# Side-chain swaps in a minibinder against a mechanosensitive channel

The starting design is a 64-residue minibinder that rests three helices and a long loop against its target, a mechanosensitive ion channel from Pikeienuella piscinae. All structures and binding effects described here are computed, not measured.

Target sequence: MPFSSMGTVQNHSRDWVKIKFTFHVPVETDVEKVRKLVKRVGVELLEDPELEGKFIEPMKSQGAVAIKGQSFEIGVKYMCKPGQQFTIRRKAYAALQQAFRNNGIELHRPSITLDSGDPLGVAPG

Starting binder: HSKRRKRYIRLRDAFKEALKNKEYDKSFNQILNPSAPDPDYDEDEKLSEEQKRSIIAELEKQLQ

Predicted complex (target, then binder):
Amino acid sequence: MPFSSMGTVQNHSRDWVKIKFTFHVPVETDVEKVRKLVKRVGVELLEDPELEGKFIEPMKSQGAVAIKGQSFEIGVKYMCKPGQQFTIRRKAYAALQQAFRNNGIELHRPSITLDSGDPLGVAPG
Amino acid sequence: HSKRRKRYIRLRDAFKEALKNKEYDKSFNQILNPSAPDPDYDEDEKLSEEQKRSIIAELEKQLQ
């Protein structure tokens, strides 16, 4: 699986769930092309009838958040109604993989040890 | 010797300059491309000082 869950944040009143995940691309990759593709997939997910009404904030790229060895680590986030995050995740991962394949974006494998999703955590590649 | 090495050097120097100038409210791409238009960069994660130092450390490791 080329995507790694970075973490889940939910407020105490359980009104929303914020999901972050990462993937890795070679450092030679055009990160603006990646940003635009992630944004486009995010729009397509909003138009998916099975996901209607589930998003509070659409899926969007956070840009590169780290460098690990020969890879940029790209962050992605979305916000949804509690309980909807797993259906969204399944569709988002599938749609992103297809978009990257169709547009020549190489994905590197995640590291053997999963890095922390905590913004204060850093793992060298 | 490769395009990769040159890219690492440019990235390292850009992040060192950002730390020197205390640019805590900028994302990765804003640091790398300061003069480029940024229509959607407000969604990018702004990098902390610690994140910038970690990026520099990784780049210096790769350049050894």

Binder helix 1 lies against target V27, E28, Q70 and F72. From helix 2, F28 meets target A64, I67 and F72. The acidic loop reaches target R35, K39 and K60, while helix 3 runs past target A66, I67 and G69.

## 1. D to F at position 44

When this loop swap enters the starting design, predicted binding is greatly weakened. Binder D44 forms a salt bridge with target R35 and touches target Q62, whereas the mutant cannot be placed reliably. Losing that charge pair may be responsible.

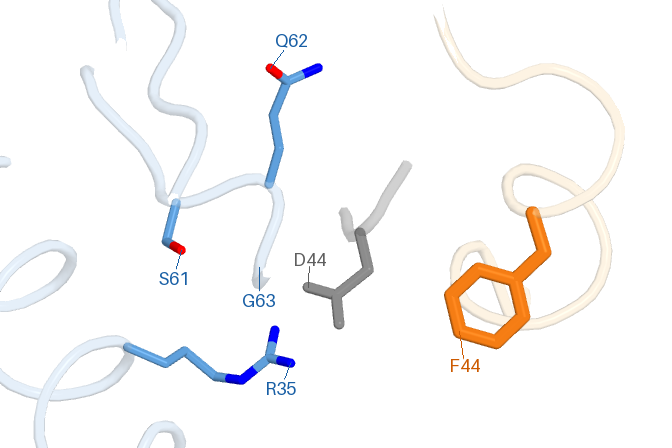
D to F at position 44, overlaid on the earlier pose, with the old side chain gray, the new one orange and target R35, S61, Q62 and G63 blue. Each close-up shows one of several predicted models, with close polar atoms joined by dashes; the text goes by what most predictions agree on, which may be fewer bonds.

## 2. L to W at position 59

The prediction places this helix 3 swap far below the running best, still the starting design. Binder L59 rests against target I67, and with tryptophan no dependable pose emerges. The large ring probably does not fit.

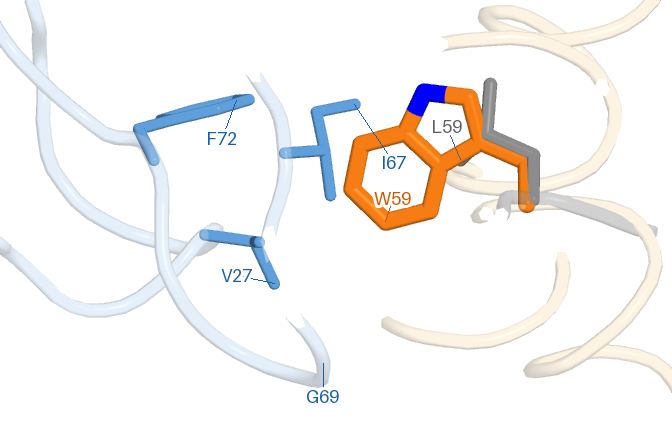
L to W at position 59, overlaid on the earlier pose, near target V27, I67, G69 and F72.

## 3. R to K at position 4, Y to L at position 8, E to K at position 58

With these swaps, the binder is predicted to bind much less tightly. Binder K4 touches target E28 but lacks arginine's salt bridge to it and hydrogen bond to target Q70. Binder positions 8 and 58 both lose hydrogen bonds to the backbone of target G69. Any of these losses could matter.

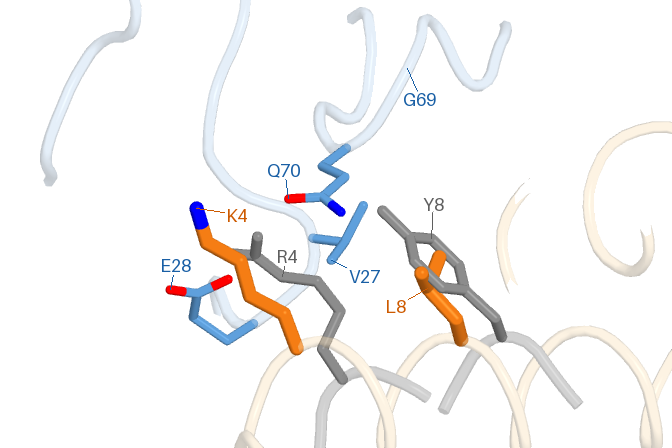
R to K at position 4 and Y to L at position 8, with target V27, E28, G69 and Q70.

## 4. I to V at position 56

When this helix 3 swap is introduced, predicted binding improves, and the mutant becomes the running best. Neither side chain steadily touches the target, so the effect is presumably indirect. The pose shifts: binder R7 gains a hydrogen bond to the backbone of target T29, and binder Y8 reaches target I67, while the loop gives up contacts with target K39 and E32.

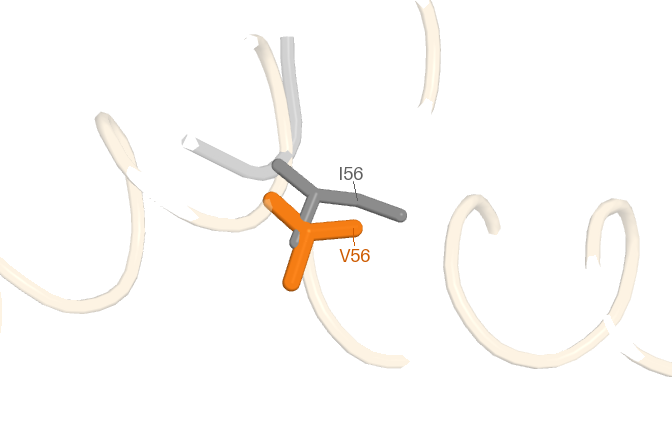
I to V at position 56, with no target residue close enough to draw.

## 5. A to I at position 36, D to Y at position 40, S to A at position 54

Computation puts this mutant below the running best. In a shifted pose, binder position 40 trades a backbone hydrogen bond with target K77 for bonds to target E32 and R35. Binder I36 loses alanine's faint contact with those two residues, and position 54 stays off the interface. The swaps' effects cannot be separated.

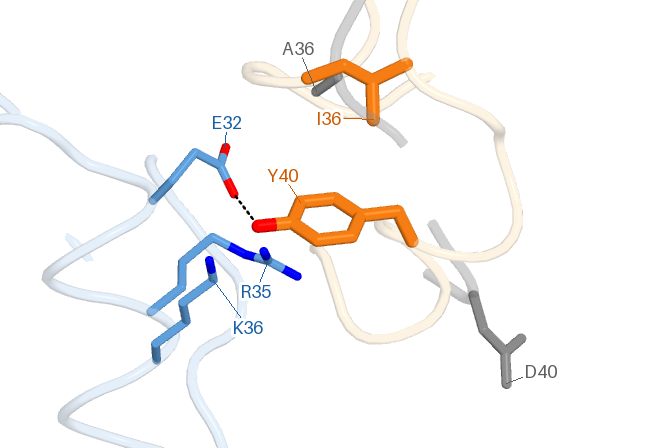
D to Y at position 40 and A to I at position 36, near target E32, R35 and K36, with the old binder overlaid on the new pose.

## 6. K to R at position 61

With this swap, the binder is expected to bind about as tightly. The positive charge is conserved, and neither residue makes lasting contact with the target. The running best keeps K61.

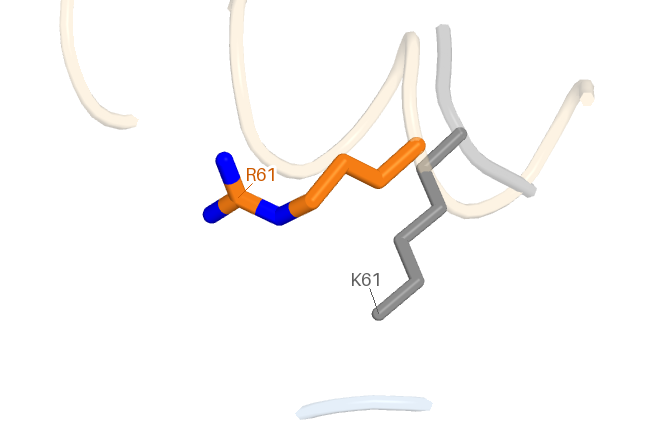
K to R at position 61, with no target residue within drawing range.

## 7. Q to L at position 62

When this swap enters the running best, modelled binding weakens sharply. Leucine touches target G69 as glutamine does, but the pose moves, and binder helix 1 loses contacts with target Q70, T29 and I67. The cost may lie in that rearrangement.

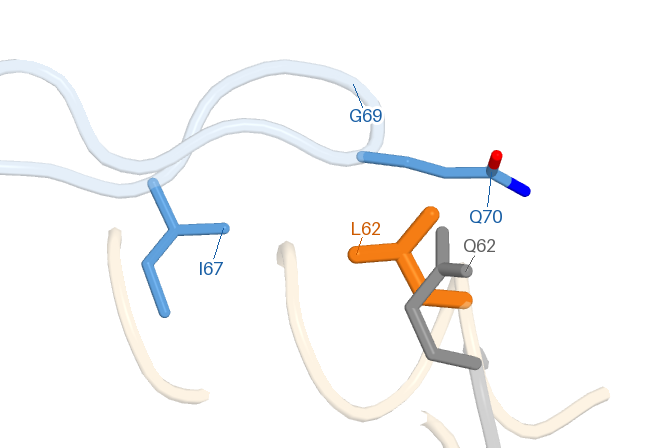
Q to L at binder position 62, with target I67, G69 and Q70.

## 8. A to I at position 36, D to Y at position 40, E to D at position 45

The prediction ranks this combination far below the running best. The shorter binder D45 keeps the salt bridges to target K20 and K77 but loses target Q62. Binder Y40 lies against target K60 and K77, and binder I36 against target E32. These contacts do not single out a cause.

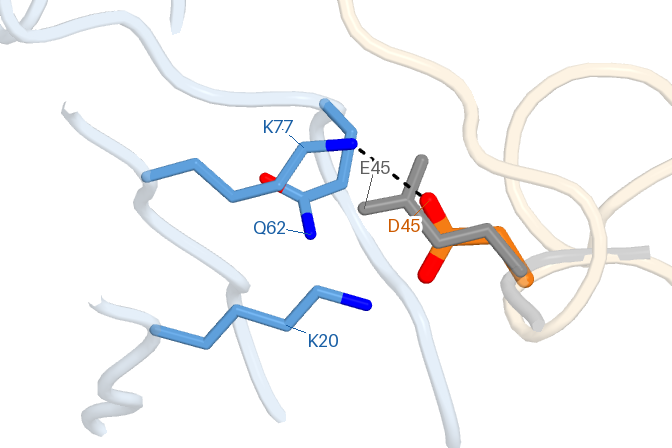
E to D at position 45, with target K20, Q62 and K77.

## 9. N to K at position 29

With this helix 2 swap, the binder is predicted to hold far less tightly. Binder N29 hydrogen-bonds to target E32 and the backbone of target A64. Lysine forms a salt bridge with E32 but loses the A64 bonds and brings its positive charge near target R35 as the pose shifts. The new charge pair seems a poor substitute for bonding to the strand.

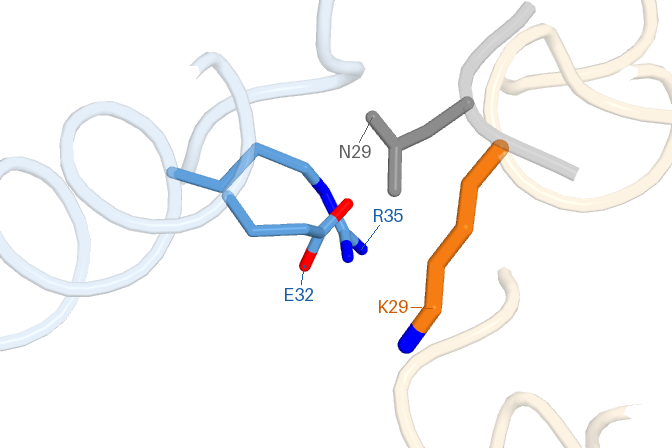
N to K at position 29, near target E32 and R35, with the old binder overlaid on the new pose.

## 10. Y to L at position 8, E to K at position 45, E to R at position 58

When these swaps are introduced, computed binding is much weaker. Reversing the charge at binder position 45 removes salt bridges to target K20 and K77, and binder L8 has no hydroxyl to bond with target G69. In the shifted pose, binder R58 gains a hydrogen bond to the backbone of target I67, apparently too little to compensate.

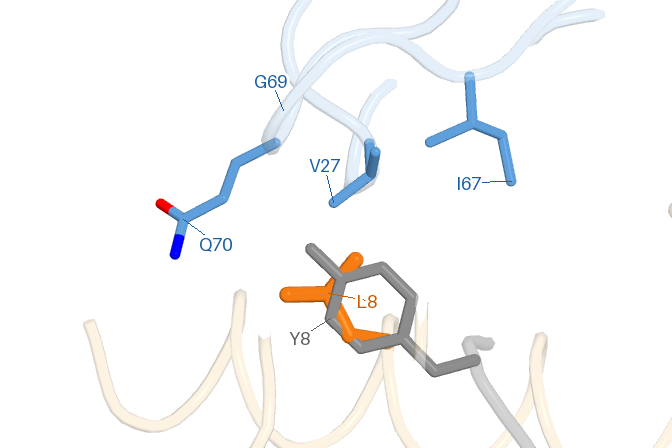
Y to L at position 8, with target V27, I67, G69 and Q70.

## 11. S to D at position 35, D to Y at position 40, E to D at position 45

Computation places this mutant above the running best, and all three swaps are carried forward. Binder Y40 lies along target K60, S61 and Q62. Binder D45 holds target Q62 and K77, though no longer K20. Binder D35 has no steady partner, but the nearby backbone at P37 and D38 gains hydrogen bonds to target R35.

Mutant 8 shares the swaps at 40 and 45, so the difference lies in adding D35, keeping A36, or both.

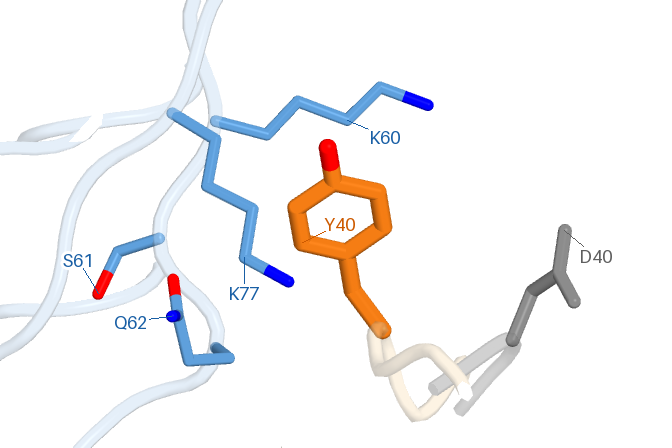
D to Y at position 40, near target K60, S61, Q62 and K77, with the old binder overlaid on the new pose.

## 12. E to Q at position 58

With this swap, modelled binding is about as tight as before. Binder E58 only grazes target G69, and glutamine only grazes target I67, which suggests that the negative charge contributes little here. The running best keeps E58.

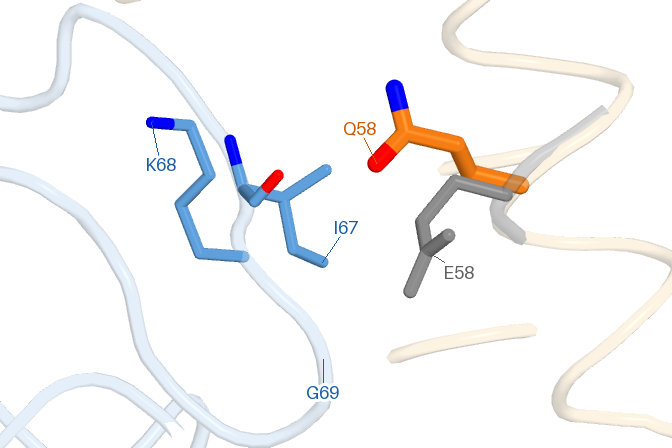
E to Q at position 58, with target I67, K68 and G69.

## 13. A to I at position 36

When this swap is introduced alone, predicted binding falls steeply. Binder A36 sits against target E32, which isoleucine hardly reaches. Binder L32, N33 and P37 also lose contacts with target V31, E32 and R35, respectively. The branched side chain may unseat this stretch, and may also contribute to the losses in mutants 5 and 8.

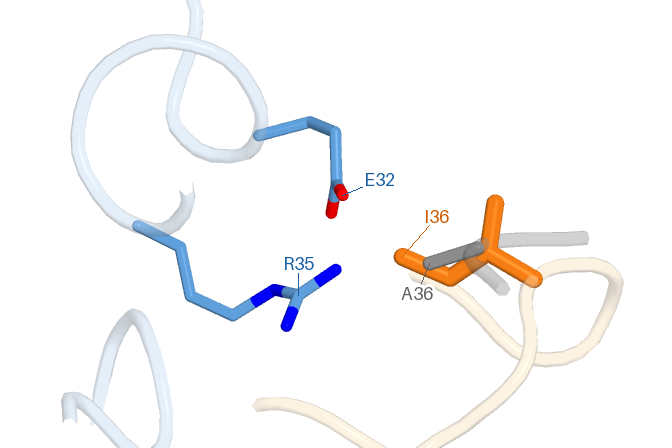
A to I at position 36, with target E32 and R35.

## 14. K to A at position 3, E to A at position 23, D to G at position 25

The prediction puts this mutant far below the running best. Binder position 3 loses its contact with target E28, and neighbouring R4 sits less closely against that residue. Binder positions 23 and 25 have no steady target contact before or after, although glycine could loosen the approach to helix 2. No single swap can be blamed.

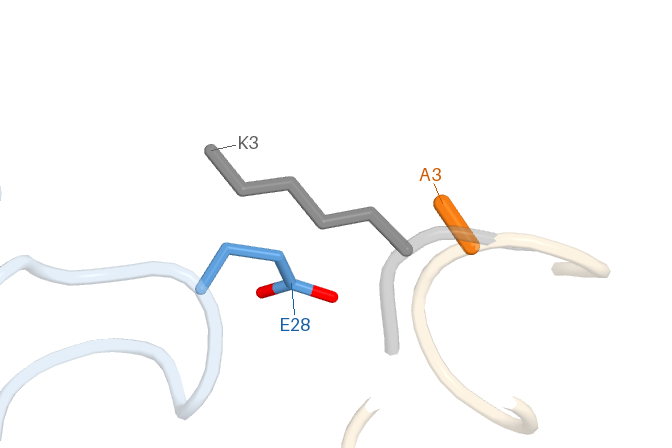
K to A at position 3, with target E28.

## 15. Q to L at position 62

With this swap, now made alongside the revised loop, the binder is expected to bind much less tightly. Contact with target G69 survives, but binder R7 and P37 lose hydrogen bonds to target T29 and R35, respectively. The local contacts do not explain the drop.

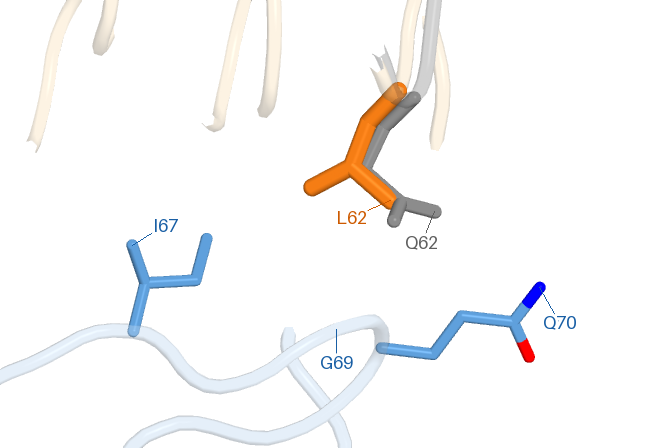
Q to L at binder position 62, beside target I67, G69 and Q70.

## 16. N to K at position 29

When this swap enters the current running best, computed binding is greatly weakened. Lysine still touches target E32 but loses asparagine's hydrogen bonds and its contacts with target Q62, G63 and A64, and the pose shifts. This again points to a need to hold that strand.

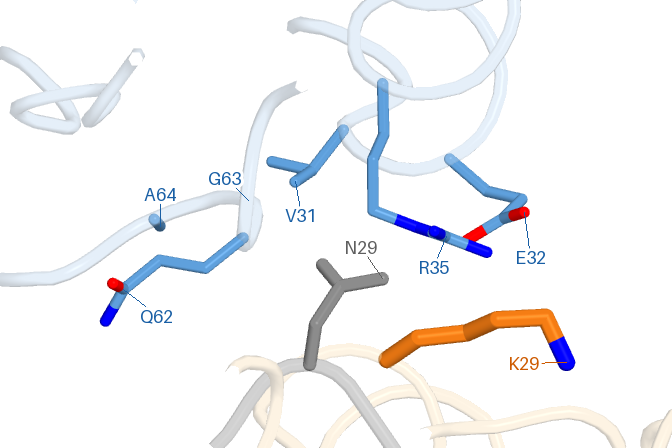
N to K at position 29, near target E32, R35, Q62 and A64, with the old binder overlaid on the new pose.

## The overall best and what the target wants

Mutant 11 is the overall best, with predicted binding far better than that of the start. It carries D35, Y40, D45 and V56.

Final binder: HSKRRKRYIRLRDAFKEALKNKEYDKSFNQILNPDAPDPYYDEDDKLSEEQKRSIVAELEKQLQ

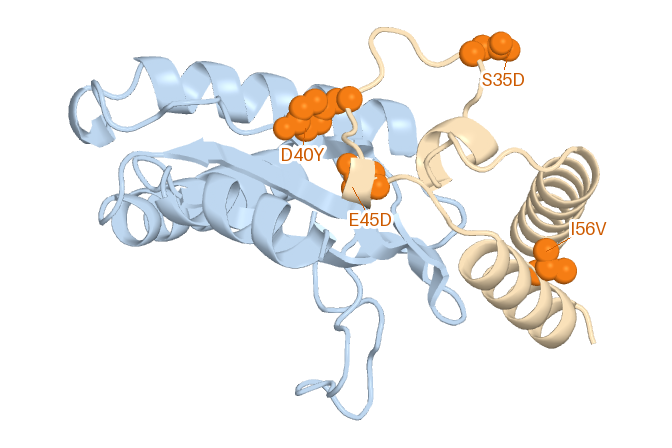
The final complex, with the target pale blue, the binder pale orange and the side chains that differ from the start as orange spheres.

The predictions favor a binder that covers target V27, V31, I67 and F72 with aromatic and aliphatic side chains, here Y8, L11, F28 and L32. Polar contacts border this patch: binder R4 pairs with target E28, while binder R7, Y8 and N29 hydrogen-bond to the target's backbone. In the favored binder loop, position 36 is small, Y40 lies along a target strand, and acidic D42, D44 and D45 meet the target's cluster of K18, K20 and K77. In helix 3, valine at 56 and glutamine at 62 are preferred, for reasons their own contacts do not reveal.

The predictions argue against isoleucine at binder position 36, lysine at 29 and leucine at 62 and, in the starting design, large aromatics at 44 or 59. Combinations that strip polar contacts from helix 1 or reverse the charge at 45 also fare poorly.